# Tuning an antibody Fv against a DUF2845 domain protein

A leucine on one of the target's helices sat where the antibody's heavy and light chains met, with residues from both gathered around it. The target was a DUF2845 domain-containing protein from Alphaproteobacteria.

Target: MQITVVALMCHTLASIPQPVCREEIVVKDEMPMQACMLSQPAIADWKRRSIFSGDQWKVSRIKCVPGDYVVKGAI

Starting Fv: VH: QVQLQQSGAELVRAGSSVKMSCKASGYTFTDSAINWVKQRPGQGLEWIGYIIARNGDTSYNEKFKGKTTLTVDRSSSTAYMQLRSLTSEDAAVYFCARSFVNAFFKRPSILDSWGQGTTLTVSS VL: DIQMTQTTSSLSASLGDRVTISCRASQDISDYLNWYQQKPDGTVKLLIYYTDQLYSGVPSRFSGSGSGTDYSLTISNLEHEDIATYFCQQGETLPLTFGGGTKLEIK

The predicted pose of the binder on its target:
Amino acid sequence: MQITVVALMCHTLASIPQPVCREEIVVKDEMPMQACMLSQPAIADWKRRSIFSGDQWKVSRIKCVPGDYVVKGAI
Amino acid sequence: QVQLQQSGAELVRAGSSVKMSCKASGYTFTDSAINWVKQRPGQGLEWIGYIIARNGDTSYNEKFKGKTTLTVDRSSSTAYMQLRSLTSEDAAVYFCARSFVNAFFKRPSILDSWGQGTTLTVSS
Amino acid sequence: DIQMTQTTSSLSASLGDRVTISCRASQDISDYLNWYQQKPDGTVKLLIYYTDQLYSGVPSRFSGSGSGTDYSLTISNLEHEDIATYFCQQGETLPLTFGGGTKLEIK
């Protein structure tokens, strides 16, 4: 089935007490839900290659969504 | 339920070849690679290699190149491992194990479902 | 090849205990570390993947930790079903490599 892998990327700044988060689409691909549930290493690789590569960015949550997903603004 | 069912125990003469099987069920076979792992008595686990079920691409541990051939039959959801020129060093339990692959999982590294193992005994 | 070392080959503990099994890699493996359980009957199951991610259906008394070259598996509140050999495995580079195993016995 087609799955959209979504990461909630949160920025932690020492000067801001609350993290600032946004949703990012990591990939859309054919995979079983079980494969998506094992996606932490692949998301770490994606993060290293992305604008979120700095240590100030954390992956707070991962969503595995069947079909298409429309990202929301800052959460 | 995901299941990897391996073929039965083998007793084979040194110098000959053996081919063992691993039949997958309960999931889409072509979403995975099938890994093979060797366990000698009282010793740890050695990764032999994998075969990507969708296209038949293989990756072998250098120690097992020339010794092993991995194949798949997609129509029966079955992976095979052939060992040639058997010696006493090849006597072991051999496991097959699934890992998922796609463009996102560039190489299979998590063995999330294992077969029951096939015991190989080598006679002189 | 990345060598994986489990220095403790066997460990004996009592029901209800907390035990920690150590695993060391010969180089940084960037958290690509998995833990497997092999029961006495030979059955192998994945417990933990990517250092600390609990595999589906695995009891929460199992946990993993570590970074860089040093990793560990912790089993709290030991039960009889935890009698097994535990293997670590790195997934950073091919060939995939395993630790030598730690056999857990319950007295």

That leucine was Leu38. The site combined a helical stretch from Gln34 to Arg48 with neighboring strand residues, including Val27 and Met31. Antibody residues carry H: or L: for heavy or light chain and are numbered sequentially along each; unprefixed residues belong to the target. All structures and effects on binding here were computed, not measured.

## H:N102L/L:Y49H

H:Asn102, in CDR-H3, only grazed Asp29, Glu30 and Met31, while framework residue L:Tyr49 lay against Leu38 and hydrogen-bonded to the Met37 backbone. With both replacements adopted, the target was predicted to be held far more tightly, and this became the best design so far.

H:Leu102 packed against Met31, and L:His49 kept the Leu38 contact without the hydrogen bond. Nearby, H:Phe105 shifted toward Pro41 and Asp45. Leucine plausibly suited a greasy methionine better than asparagine had, though neither replacement was tested alone.

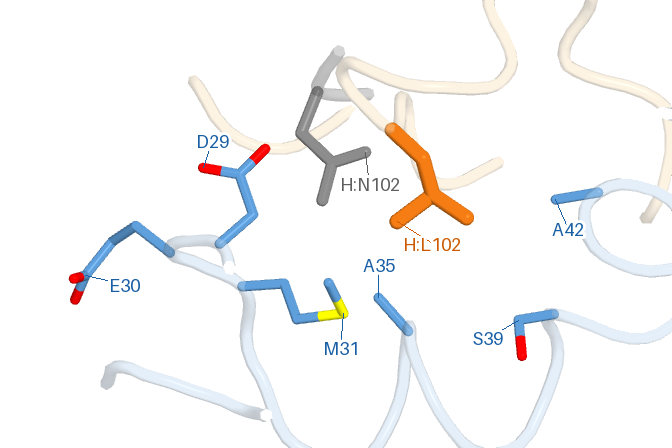
H:N102L near Asp29, Glu30 and Met31, with the old side chain gray, the new one orange and target residues blue. Dashes in these pictures mark polar contacts in a single prediction; the description keeps to bonds found in a majority of the models.

## H:F105Y/L:H49W

H:Phe105 rested on Pro41, Ala42 and Asp45, and L:His49 on Leu38. The computed outcome for target engagement was a loss, so the pair was dropped.

H:Tyr105 kept the same partners. L:Trp49 additionally reached Gln40 and Pro41, but L:Gln53 lost its hydrogen bond to Gln40. The bulkier ring may have crowded its neighbors.

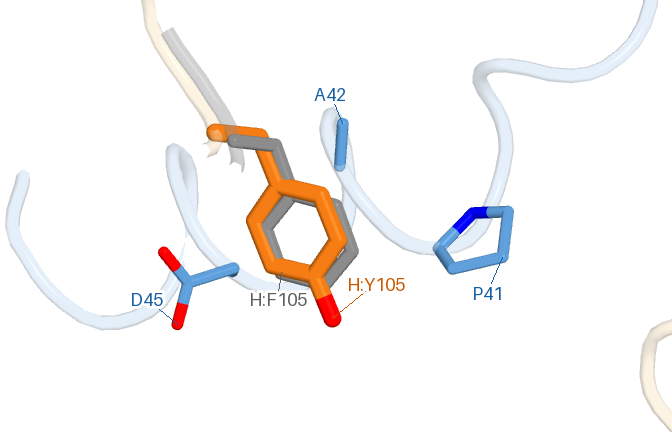
H:F105Y beside Pro41, Ala42 and Asp45.

## H:F100W/L:Y50L

H:Phe100 covered Pro32, Gln34, Ala35 and Leu38; L:Tyr50, in CDR-L2, covered Gln40, Pro41 and Ala44. After these replacements, the antibody was expected to bind much more loosely.

H:Trp100 missed Leu38, and L:Leu50 retained only Gln40. Both sides gave up nonpolar packing on the helix, and either could have been responsible.

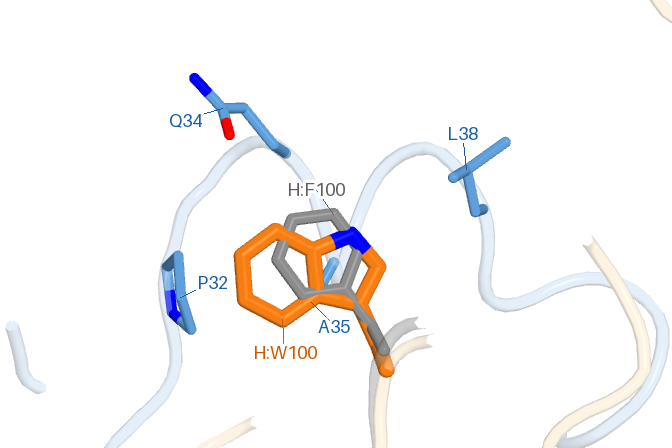
H:F100W with Pro32, Gln34, Ala35 and Leu38.

## H:D31N

H:Asp31, in CDR-H1, leaned on Pro32. With asparagine there, the target was predicted to be held about equally tightly, and aspartate stayed. H:Asn31 hardly reached the proline, suggesting that neither this contact nor the charge mattered much.

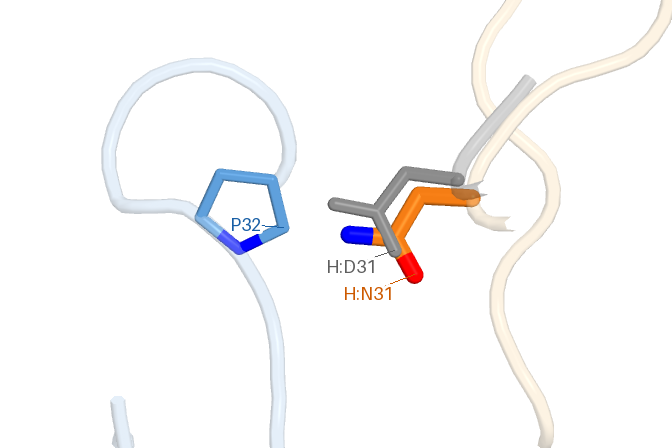
H:D31N next to Pro32.

## H:I110S/L:Y50M

H:Ile110 bridged Leu38 and Pro41, close to L:Tyr50's patch of Gln40, Pro41 and Ala44. The modelled result was a loss of engagement.

H:Ser110 merely brushed Leu38, and L:Met50 fell short of Ala44. H:Lys106 also came near the like-charged Arg49. A small polar serine probably covered this nonpolar surface poorly, although its effect was not isolated.

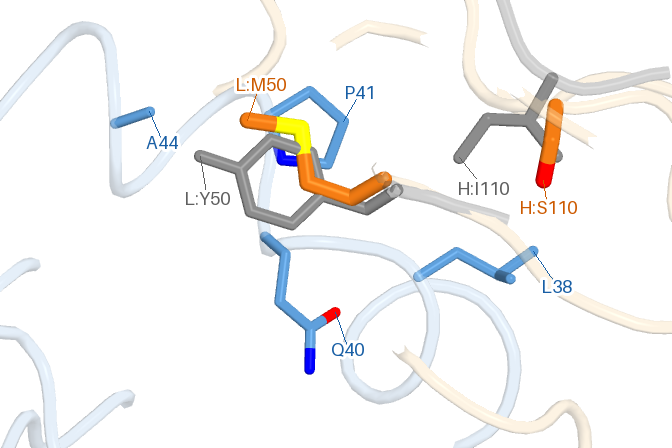
L:Y50M/H:I110S around Leu38, Gln40, Pro41 and Ala44.

## L:Y32P

L:Tyr32, in CDR-L1, packed against Pro41 and Ala44 and hydrogen-bonded to Arg48 and the Pro41 backbone. After the replacement, predicted binding was looser.

L:Pro32 made no lasting contact with the target. Proline lacks the reach of an aromatic ring and constrains the backbone, so it likely left this part of the helix uncovered.

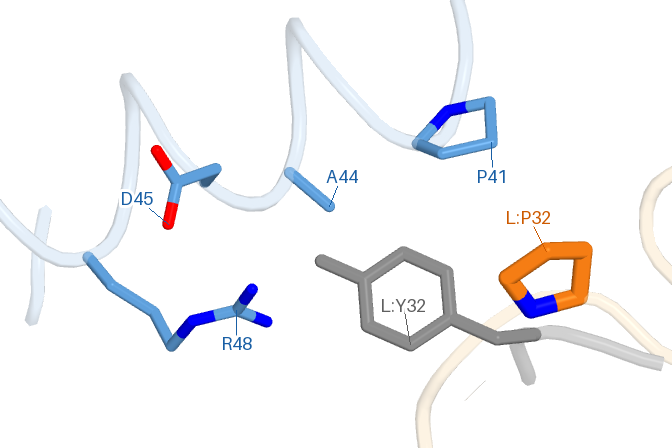
L:Y32P facing Pro41, Ala44, Asp45 and Arg48.

## H:F105W/L:Y50N

This variant replaced H:Phe105, on Pro41, Ala42 and Asp45, and L:Tyr50, on Gln40, Pro41 and Ala44. Together, the replacements were expected to weaken the hold on the target.

H:Trp105 found no new partners, L:Asn50 touched only Gln40, and L:Gln53's hydrogen bond disappeared. A short amide was probably a poor cover for Pro41, though the tryptophan may share the blame.

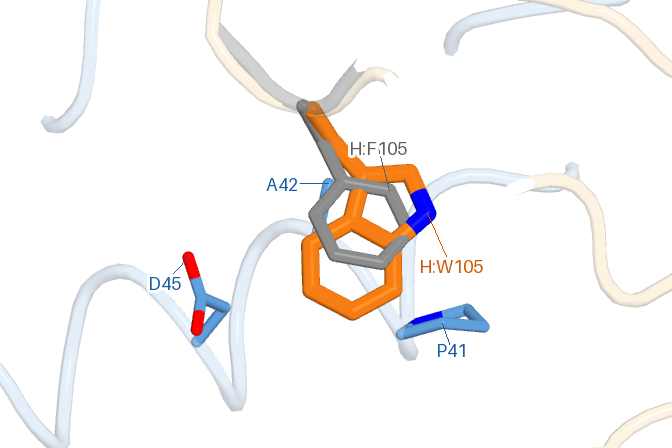
H:F105W against Pro41, Ala42 and Asp45.

## L:Y50H

Here L:Tyr50, lying across Gln40, Pro41 and Ala44, was replaced alone. The computed outcome was essentially no change, and tyrosine was retained.

L:His50 held Gln40 and Pro41 but not Ala44, while L:Glu92 gained a salt bridge to Arg48. A smaller flat ring apparently sufficed, perhaps helped by that compensation.

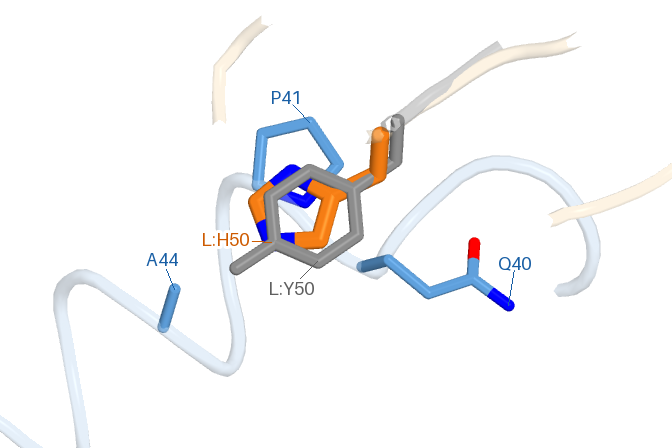
L:Y50H over Gln40, Pro41 and Ala44.

## H:A103T

H:Ala103 sat at the fringe of Asp29. After the replacement, the antibody was predicted to bind much as before, so alanine remained.

H:Thr103 did hydrogen-bond to Asp29. Such a bond may only repay the cost of taking water away from both partners.

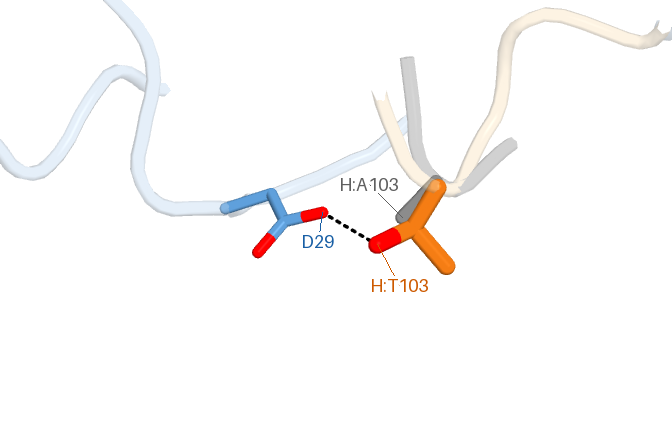
H:A103T beside Asp29.

## H:F100L

H:Phe100 spanned Pro32, Gln34, Ala35 and Leu38. With leucine in its place, the modelled hold on the target was weaker.

H:Leu100 kept Gln34 and Ala35 but lost the residues at either end. Being hydrophobic was seemingly not enough: like tryptophan earlier, leucine failed to reach Leu38.

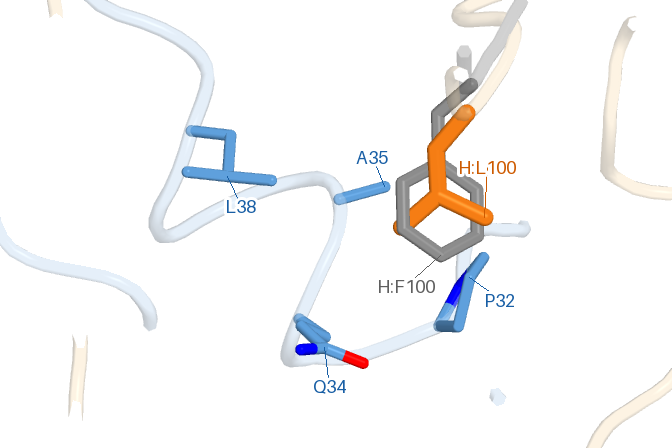
H:F100L among Pro32, Gln34, Ala35 and Leu38.

## H:F104M/L:Y32W

H:Phe104 linked Val27 on a strand with Ala42 on the helix, while L:Tyr32 engaged Pro41, Ala44 and Arg48. The predicted outcome was a large loss.

The modelled complex was too uncertain to place either new side chain, so its contacts could not explain the result.

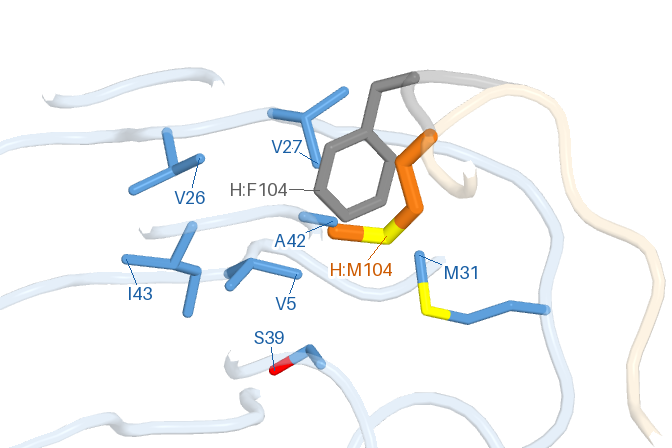
H:F104M near Val26, Val27, Ala42 and Ile43.

## H:F104V/H:I110M

H:Phe104, on Val27 and Ala42, was now replaced together with H:Ile110, on Leu38 and Pro41. Afterward, the antibody was expected to bind far more loosely.

H:Met110 preserved both contacts, but H:Val104 reached only Val27. That pointed, without proof, to valine being too short to span strand and helix.

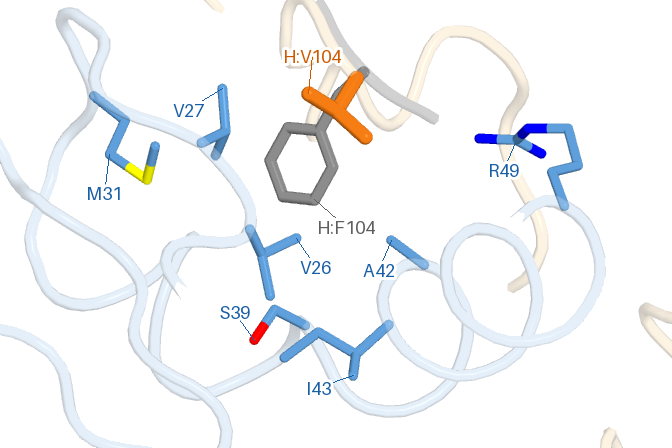
H:F104V near Val27, Ala42 and Ile43.

## L:Y32F

This replacement removed only the hydroxyl from L:Tyr32, which packed against Pro41 and Ala44 and hydrogen-bonded to Arg48 and the Pro41 backbone. The target was predicted to be held more tightly, making this the best design so far.

L:Phe32 kept the packing without the hydrogen bonds. H:Ser109 joined in at Pro41, and L:Glu92 formed a salt bridge with Arg48. Set beside the proline variant, this suggested that the ring was the valuable part of tyrosine.

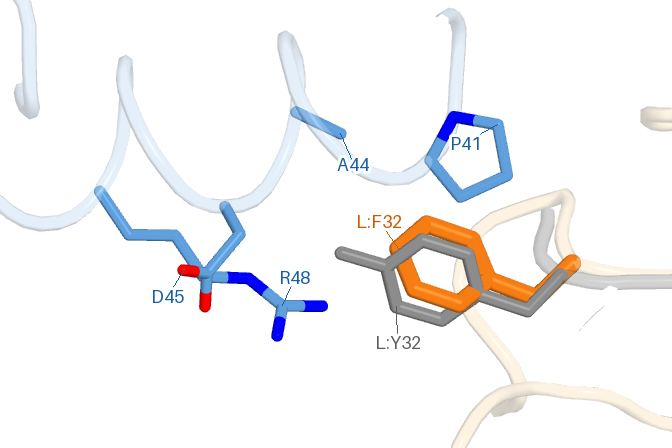
L:Y32F with Pro41, Ala44 and Arg48.

## H:D31T/H:F100N

H:Asp31 touched Pro32, as did H:Phe100, which extended over Gln34, Ala35 and Leu38. The computed outcome for engagement was a steep loss.

H:Thr31 still met Pro32, whereas H:Asn100 held only Ala35. Given the earlier leucine result, losing the phenyl ring was the likelier cause.

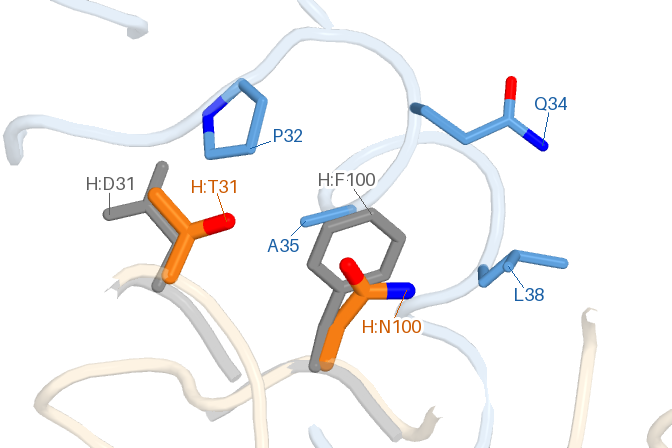
H:F100N/H:D31T around Pro32, Gln34, Ala35 and Leu38.

## H:F105W

H:Phe105, still on Pro41, Ala42 and Asp45, was this time replaced alone. With tryptophan there, predicted binding was looser.

H:Trp105 touched the same residues, but H:Ser109 came away from Pro41. The extra bulk may have disturbed the loop without adding useful packing.

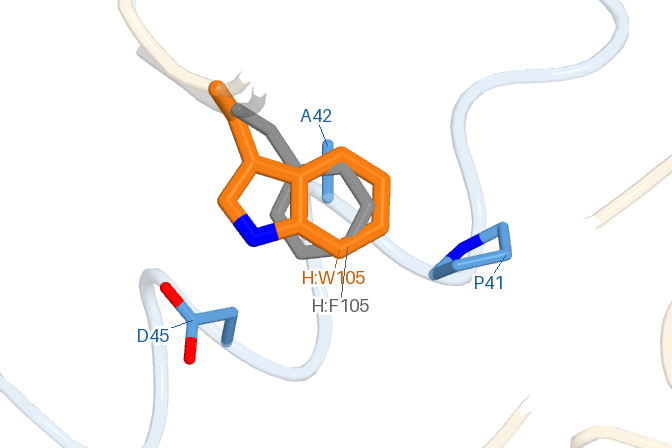
H:F105W alongside Pro41, Ala42 and Asp45.

## H:F105M/L:Y50W

H:Phe105 lay on Pro41, Ala42 and Asp45, and L:Tyr50 now touched just Gln40 and Pro41. With both replacements, the target was expected to be held more tightly, and the pair was kept.

H:Met105 settled on Ala35, Leu38 and Ser39, while L:Trp50 extended to Ala44. H:Phe104 gained Val26, and H:Arg107 formed a salt bridge with Asp45, albeit near the like-charged Arg48. The Pro32 contacts were lost. Flexible methionine may have freed Asp45 as the broad tryptophan covered more helix, but their contributions could not be separated.

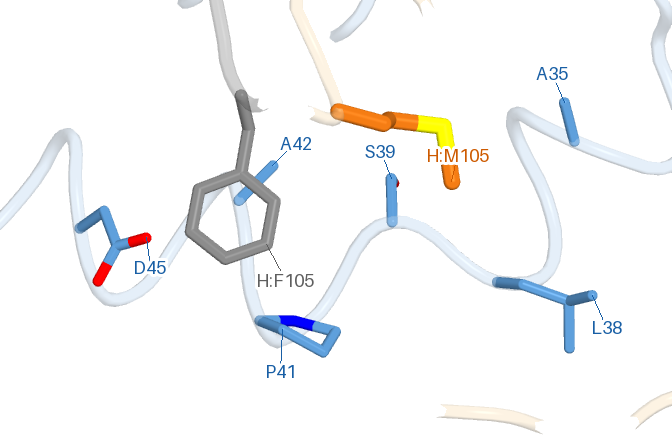
H:F105M with Ala35, Leu38, Ser39, Pro41, Ala42 and Asp45.

## What the target wants from a binder

The best design overall carried H:N102L/H:F105M/L:Y32F/L:Y49H/L:Y50W. Its interface was modelled confidently, and its predicted binding was far stronger than the starting antibody's.

Final Fv: VH: QVQLQQSGAELVRAGSSVKMSCKASGYTFTDSAINWVKQRPGQGLEWIGYIIARNGDTSYNEKFKGKTTLTVDRSSSTAYMQLRSLTSEDAAVYFCARSFVLAFMKRPSILDSWGQGTTLTVSS VL: DIQMTQTTSSLSASLGDRVTISCRASQDISDFLNWYQQKPDGTVKLLIHWTDQLYSGVPSRFSGSGSGTDYSLTISNLEHEDIATYFCQQGETLPLTFGGGTKLEIK

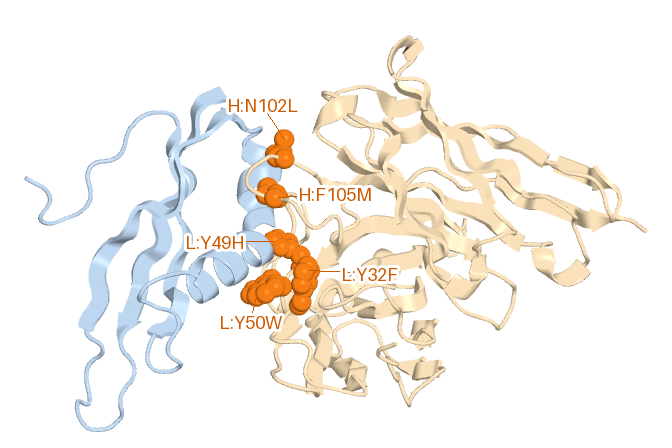
The final complex, with the target pale blue, the antibody pale orange and side chains that differ from the start as orange spheres.

The predictions favored nonpolar cover for Leu38 and Pro41. That meant phenylalanine at H:100 over Ala35 and Leu38, phenylalanine at L:32 against Pro41, and an aromatic ring at L:50 across Gln40 and Pro41. With less certainty, because these changed only in pairs, they favored phenylalanine at H:104 between strand and helix, isoleucine at H:110, leucine at H:102 against Met31, methionine at H:105 and compact histidine at L:49.

They argued against shrinking the side chains at H:100, H:104 and L:32, and against tryptophan at H:105. Polar adjustments near Asp29 and Pro32 made little predicted difference. On this target, the predictions rewarded well-fitted packing more than extra hydrogen bonds.